Designing a nanobody against a putative pterin-4-alpha-carbinolamine dehydratase from Thauera

This site asks a binder to cover a mostly helical surface where an exposed tryptophan and small hydrophobic residues lie among amides, arginines and a glutamate. The difficulty is burying the greasy parts without stranding their polar neighbors. All structures here are modeled, so read every effect on binding as a prediction.

The target is the putative Thauera dehydratase: MDSEAVATPGTPVVALTEDEIRRELAGVPAWQREGDRLVREFAFANFDRTMAFVNAVAWVAHAEDHHPDLLVSYARCRVEYSTHDCNGLSQRDFNCARQLDQLYARRA

The starting nanobody is: EVQLVESGGGLVQTGGSLRLSCTASGSDIRDLSMGWYRQVPGTQYELVAGITRRGRIRYEDSVKGRFTISRDNAKNTLYLQMNSLKPEDTGMYYCAGIDSALGTISWGQGTQVTVSS

Numbering runs sequentially along each chain and follows no antibody scheme. Every replacement is in the binder, and each candidate is compared with the parent, meaning the best design so far.

Once threonine 52 to arginine, isoleucine 98 to threonine and serine 100 to aspartate are introduced, the nanobody is predicted to bind far more weakly. In the parent, Thr52 packs on target Trp59 and Ser100 hydrogen-bonds to target Glu64. Aspartate could repel that glutamate, but the candidate has no reliable pose, so the cause stays open.

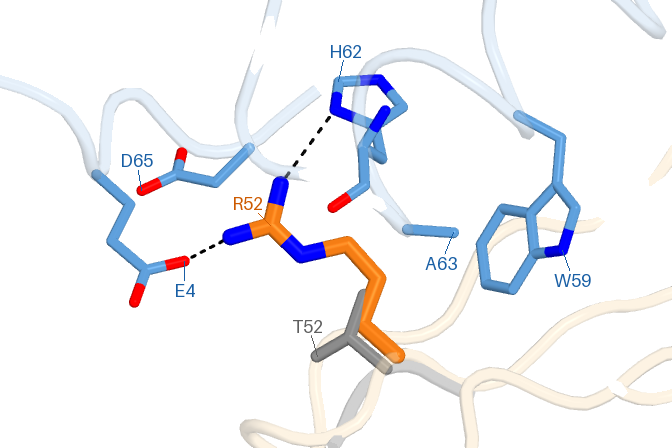
Threonine 52 to arginine near target Trp59, His62 and Ala63, with the old side chain gray, the new one orange and target residues blue. The close-ups each come from a single predicted structure, whose polar contacts are dashed; the discussion ignores those that don't recur across predictions.

Versus the parent, isoleucine 98 to leucine with threonine 104 to asparagine is predicted to bind better. In CDR3, Ile98 only grazes the target, whereas Leu98 packs against target Trp59 and Val60. Position 104 stays marginal, and binder Gly103 gains a backbone hydrogen bond to target Gln102. Leucine, branching farther from the backbone, plausibly reaches the hydrophobic patch better, though it is not tested alone. Both replacements carry forward.

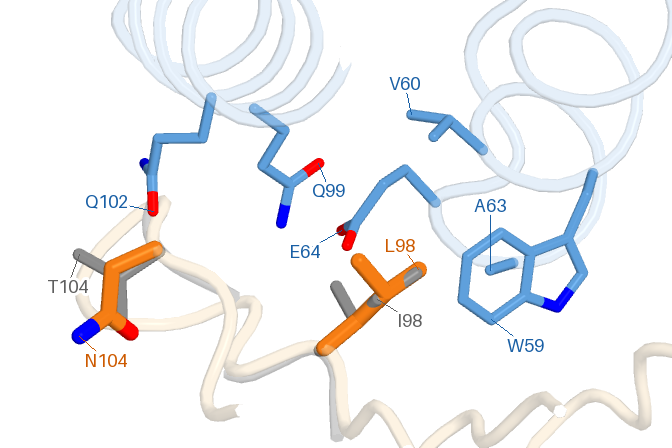
Isoleucine 98 to leucine and threonine 104 to asparagine, with target Trp59, Val60, Gln99 and Gln102.

With glycine 50 to lysine and tyrosine 59 to glycine, the modeled binder holds the target less firmly. Lys50 now packs on target Trp59, but its CDR2 neighbors Thr52, Arg56 and Arg58 lose packing on target Ala63, His62 and Trp59, respectively. Either added bulk or the missing tyrosine could be unsettling the loop.

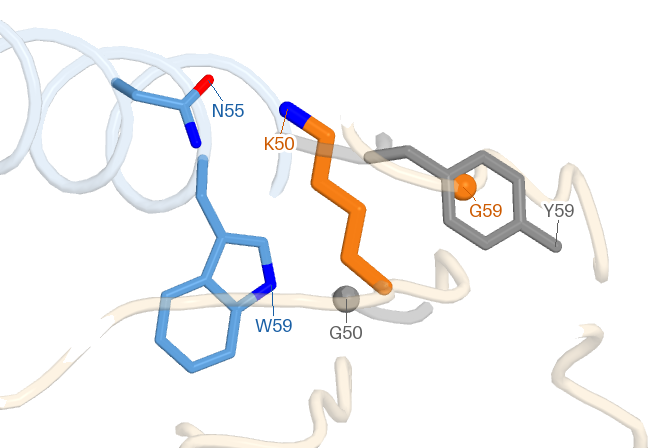
Glycine 50 to lysine and tyrosine 59 to glycine, with target Asn55 and Trp59.

The binder with leucine 102 to tyrosine should bind about as avidly as the parent, which stays. Leucine skims target Arg98, and tyrosine merely skims Arg98 and Asn95, so the ring seems to find little to grip.

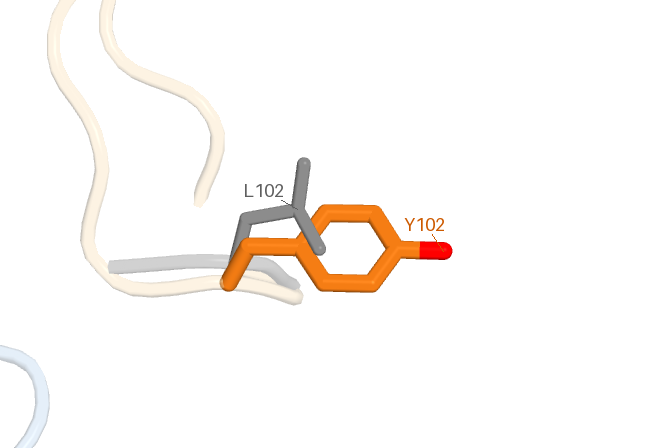
Leucine 102 to tyrosine, with no target residue near enough to draw.

With arginine 56 to glycine and glycine 103 to leucine, the binder likely ranks far below the parent. Position 56 gives up its hydrogen bond and packing with target His62. The new leucine packs on target Asn95, but position 103 loses its backbone bond to target Gln102, and binder Ser100 loses its own to Asn95. Either replacement could be responsible.

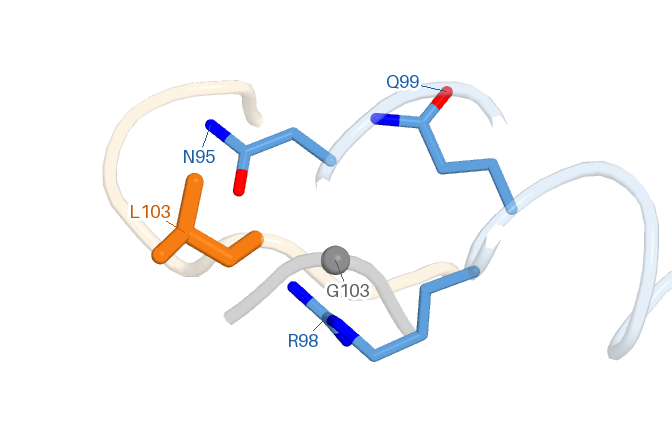
Glycine 103 to leucine, with target Asn95, Arg98 and Gln99.

Once glycine 103 to valine is introduced alone, predicted binding becomes far weaker. The parent's glycine bonds through its backbone to target Gln102, while the valine candidate has no dependable pose. I infer that this spot needs glycine's small size or backbone freedom, which would fit the leucine result too.

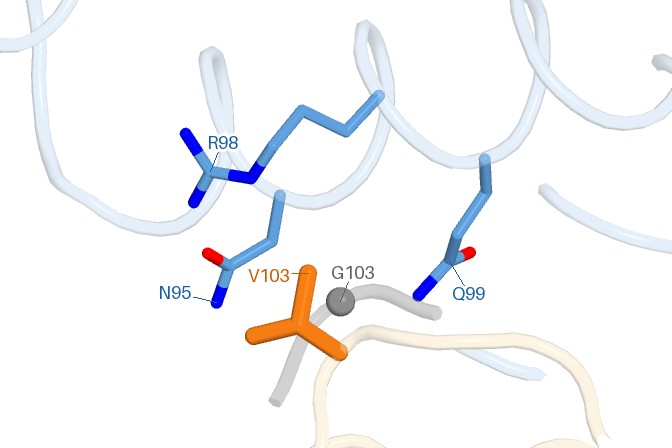
Glycine 103 to valine, with target Asn95, Arg98 and Gln99.

Versus the parent, serine 33 to asparagine with glycine 35 to arginine is computed to bind far worse. Asn33 packs on target Ala63 as serine does, and Arg35 reaches target Trp59, while binder Thr52 loses its packing on target His62. These contacts hardly explain so large a drop, though burying a bulky charge in glycine's place could be costly.

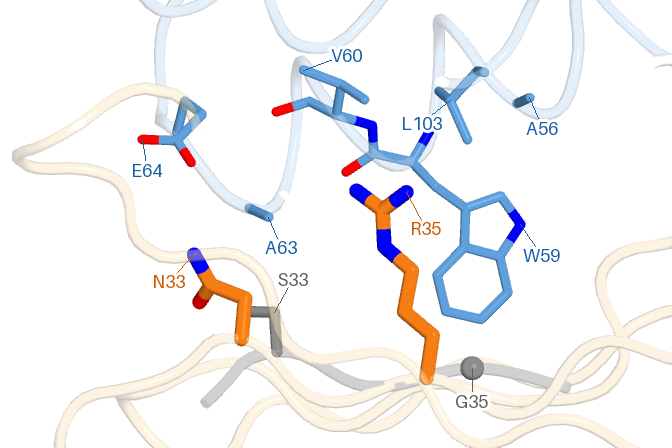
Serine 33 to asparagine and glycine 35 to arginine, with target Trp59, Val60 and Ala63.

With leucine 98 to glutamine, the binder is expected to hold the target less firmly. Packing on target Trp59 and Val60 gives way to hydrogen bonds with target Trp59 and Gln99, and binder Thr52 loses its packing on target His62 and Ala63. An amide must shed water to make such bonds, so they probably repay less than burying leucine does.

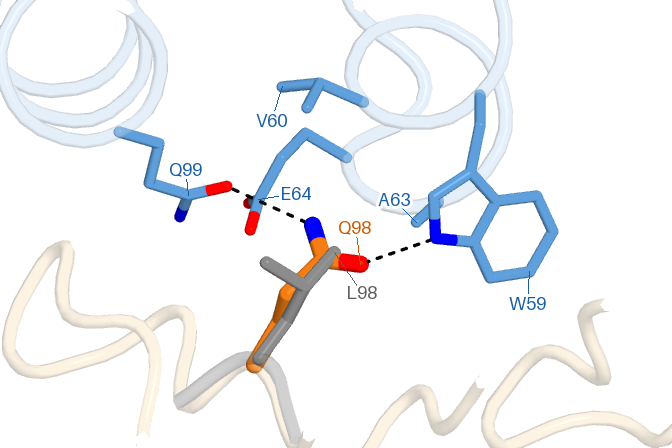
Leucine 98 to glutamine, with target Trp59, Val60 and Gln99.

The binder with arginine 58 to glutamine should bind more avidly than the parent. Arginine hydrogen-bonds to both the side chain and backbone of target Asn55 and packs on target Asn55, Ala58 and Trp59. Glutamine keeps just the backbone bond and the Trp59 packing. Contacts alone don't explain the gain, but a shorter, neutral side chain may cost less to desolvate and hold still. This candidate becomes the parent.

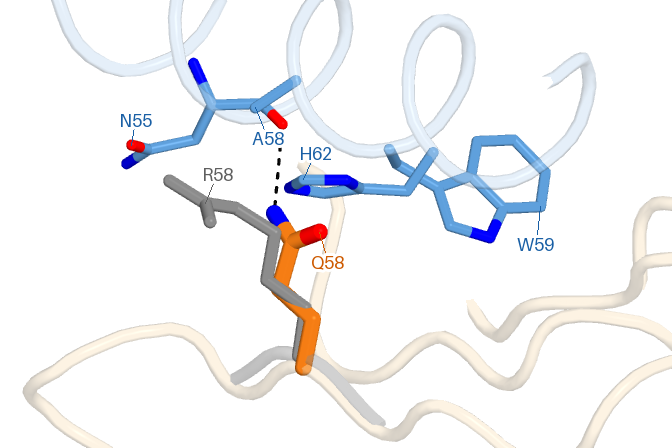
Arginine 58 to glutamine, with target Asn55, Ala58 and Trp59.

With alanine 96 to glycine, the binder likely ranks alongside the parent, which is retained. A faint contact with target Trp59 disappears, and other shifts seem to cancel: binder Ser33 gains packing on that tryptophan, for example, while binder Tyr37 loses it.

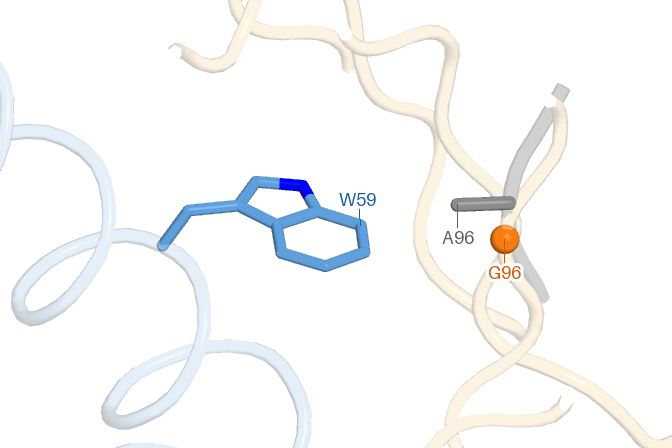
Alanine 96 to glycine, with target Trp59.

Once arginine 56 to tyrosine and leucine 98 to arginine are introduced, the nanobody is predicted to be a far weaker binder. No trustworthy pose emerges to compare with the parent's contacts at target His62, Trp59 and Val60. A charge on the hydrophobic patch is a reasonable suspect, but the tyrosine may contribute.

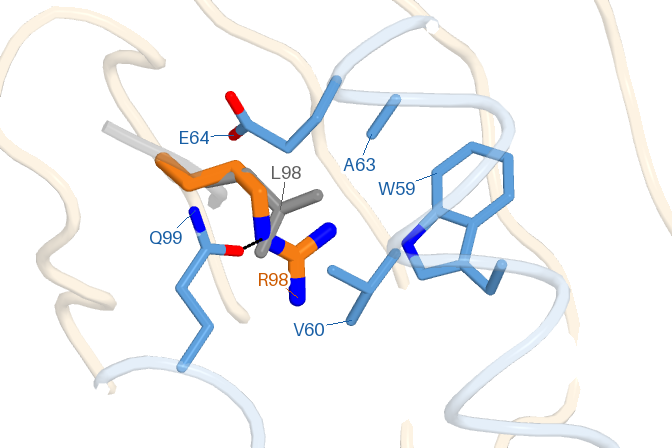
Leucine 98 to arginine, with target Trp59, Val60 and Gln99.

Versus the parent, the combination of arginine 56 to tyrosine, leucine 98 to proline and isoleucine 105 to valine is predicted to bind far worse. Tyr56 packs on target His62 without arginine's hydrogen bond. Pro98 abandons target Trp59 and Val60, and Val105 no longer packs on target Gln102 or Leu103. Each replacement gives something up, so none can be singled out.

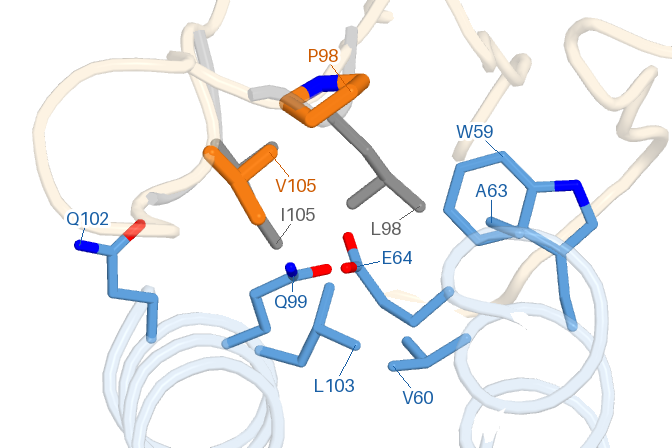
Leucine 98 to proline and isoleucine 105 to valine, with target Trp59, Val60, Gln99 and Leu103.

With asparagine 104 to histidine, the modeled binder holds the target about as firmly, and the parent stays. Both side chains only brush target Gln99 and Gln102, suggesting that this position has some latitude.

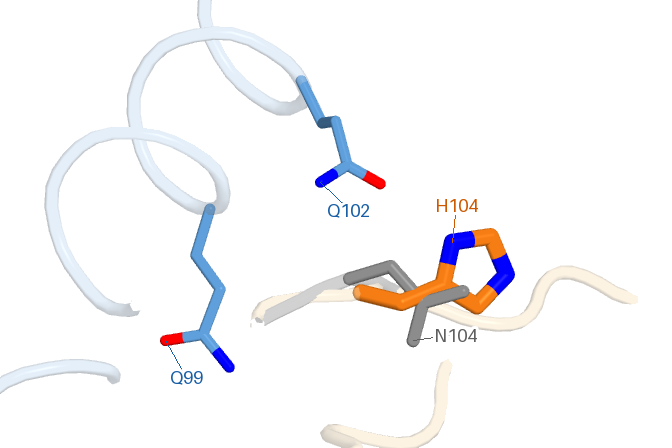
Asparagine 104 to histidine, with target Gln99 and Gln102.

The binder with isoleucine 105 to serine should bind far less avidly than the parent. Isoleucine packs on target Gln99, Gln102 and Leu103, whereas serine offers only a hydrogen bond to Gln102. Binder Leu98 also loses its packing on target Trp59, so Ile105 probably both covers a hydrophobic surface and helps seat CDR3.

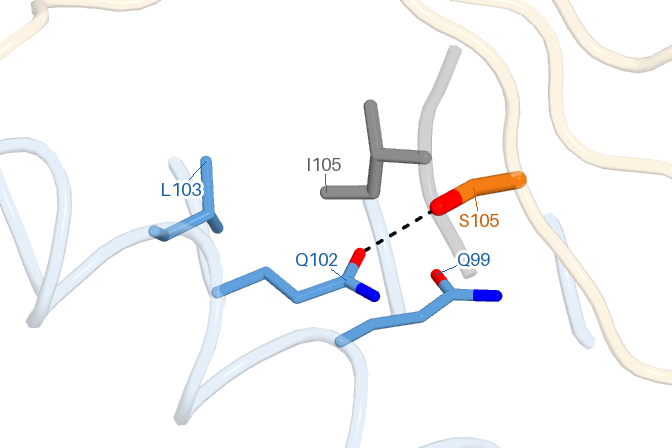
Isoleucine 105 to serine, with target Gln99, Gln102 and Leu103.

With serine 33 to phenylalanine, arginine 56 to lysine and glycine 103 to tyrosine, the binder likely ranks far below the parent. The original residues meet target Ala63, His62 and Gln102, respectively, and the candidate lacks a credible pose. That fits the earlier trouble with replacing Gly103, although the other replacements may matter too.

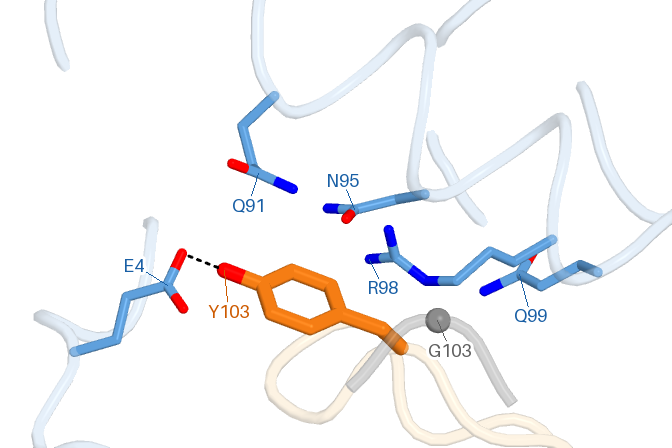
Glycine 103 to tyrosine, with target Asn95, Arg98 and Gln99.

Once aspartate 31 to phenylalanine, aspartate 99 to glutamate and serine 100 to glycine are introduced, the nanobody is predicted to bind far more tightly. Position 31 makes no steady contact either way, and position 99 remains marginal. Gly100 gives up serine's hydrogen bond to target Glu64 but keeps the backbone bond to target Asn95. Binder Ala101 and Asn104 gain backbone bonds to target Asn95 and Gln99, respectively, while binder Tyr45 loses its hydrogen bond to target Arg106. Glycine may let CDR3 settle closer, but the credit belongs to the set, which carries forward.

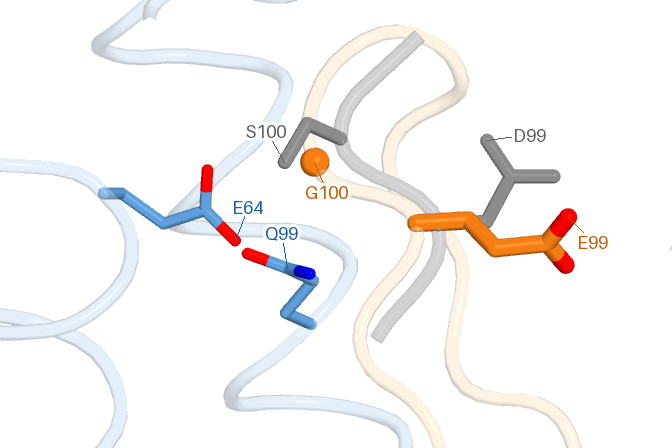
Serine 100 to glycine and aspartate 99 to glutamate, with target Glu64 and Gln99.

That candidate is the best overall, with a confidently modeled interface and far better predicted binding than the start. It carries Phe31, Gln58, Leu98, Glu99, Gly100 and Asn104.

Its sequence is: EVQLVESGGGLVQTGGSLRLSCTASGSDIRFLSMGWYRQVPGTQYELVAGITRRGRIQYEDSVKGRFTISRDNAKNTLYLQMNSLKPEDTGMYYCAGLEGALGNISWGQGTQVTVSS

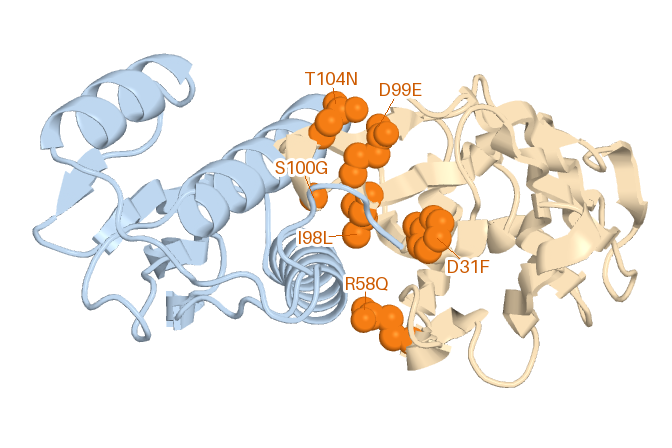
The final complex, with the target pale blue, the binder pale orange and side chains that differ from the start as orange spheres.

The predictions favor hydrophobic anchors in CDR3: leucine at binder position 98 on target Trp59 and Val60, and isoleucine at 105 on target Gln99 and Leu103. Between them, they favor a loop whose backbone bonds to target Asn95, Gln99 and Gln102, with glycine at 103 and, less certainly, at 100. In CDR2, glutamine is preferred to arginine at 58, and Arg56 against target His62 seems worth keeping, though it is never replaced alone. Binder framework residues Tyr37, Tyr45, Leu47 and Trp107, all untested, extend the packing across target Trp59, Leu103 and Arg106.

Binder positions 96, 102 and 104 tolerate the replacements tried. The models argue against polar anchors and against a side chain at 103 and, more tentatively, against long charged residues in place of binder Gly35 or Gly50 beside the target's tryptophan.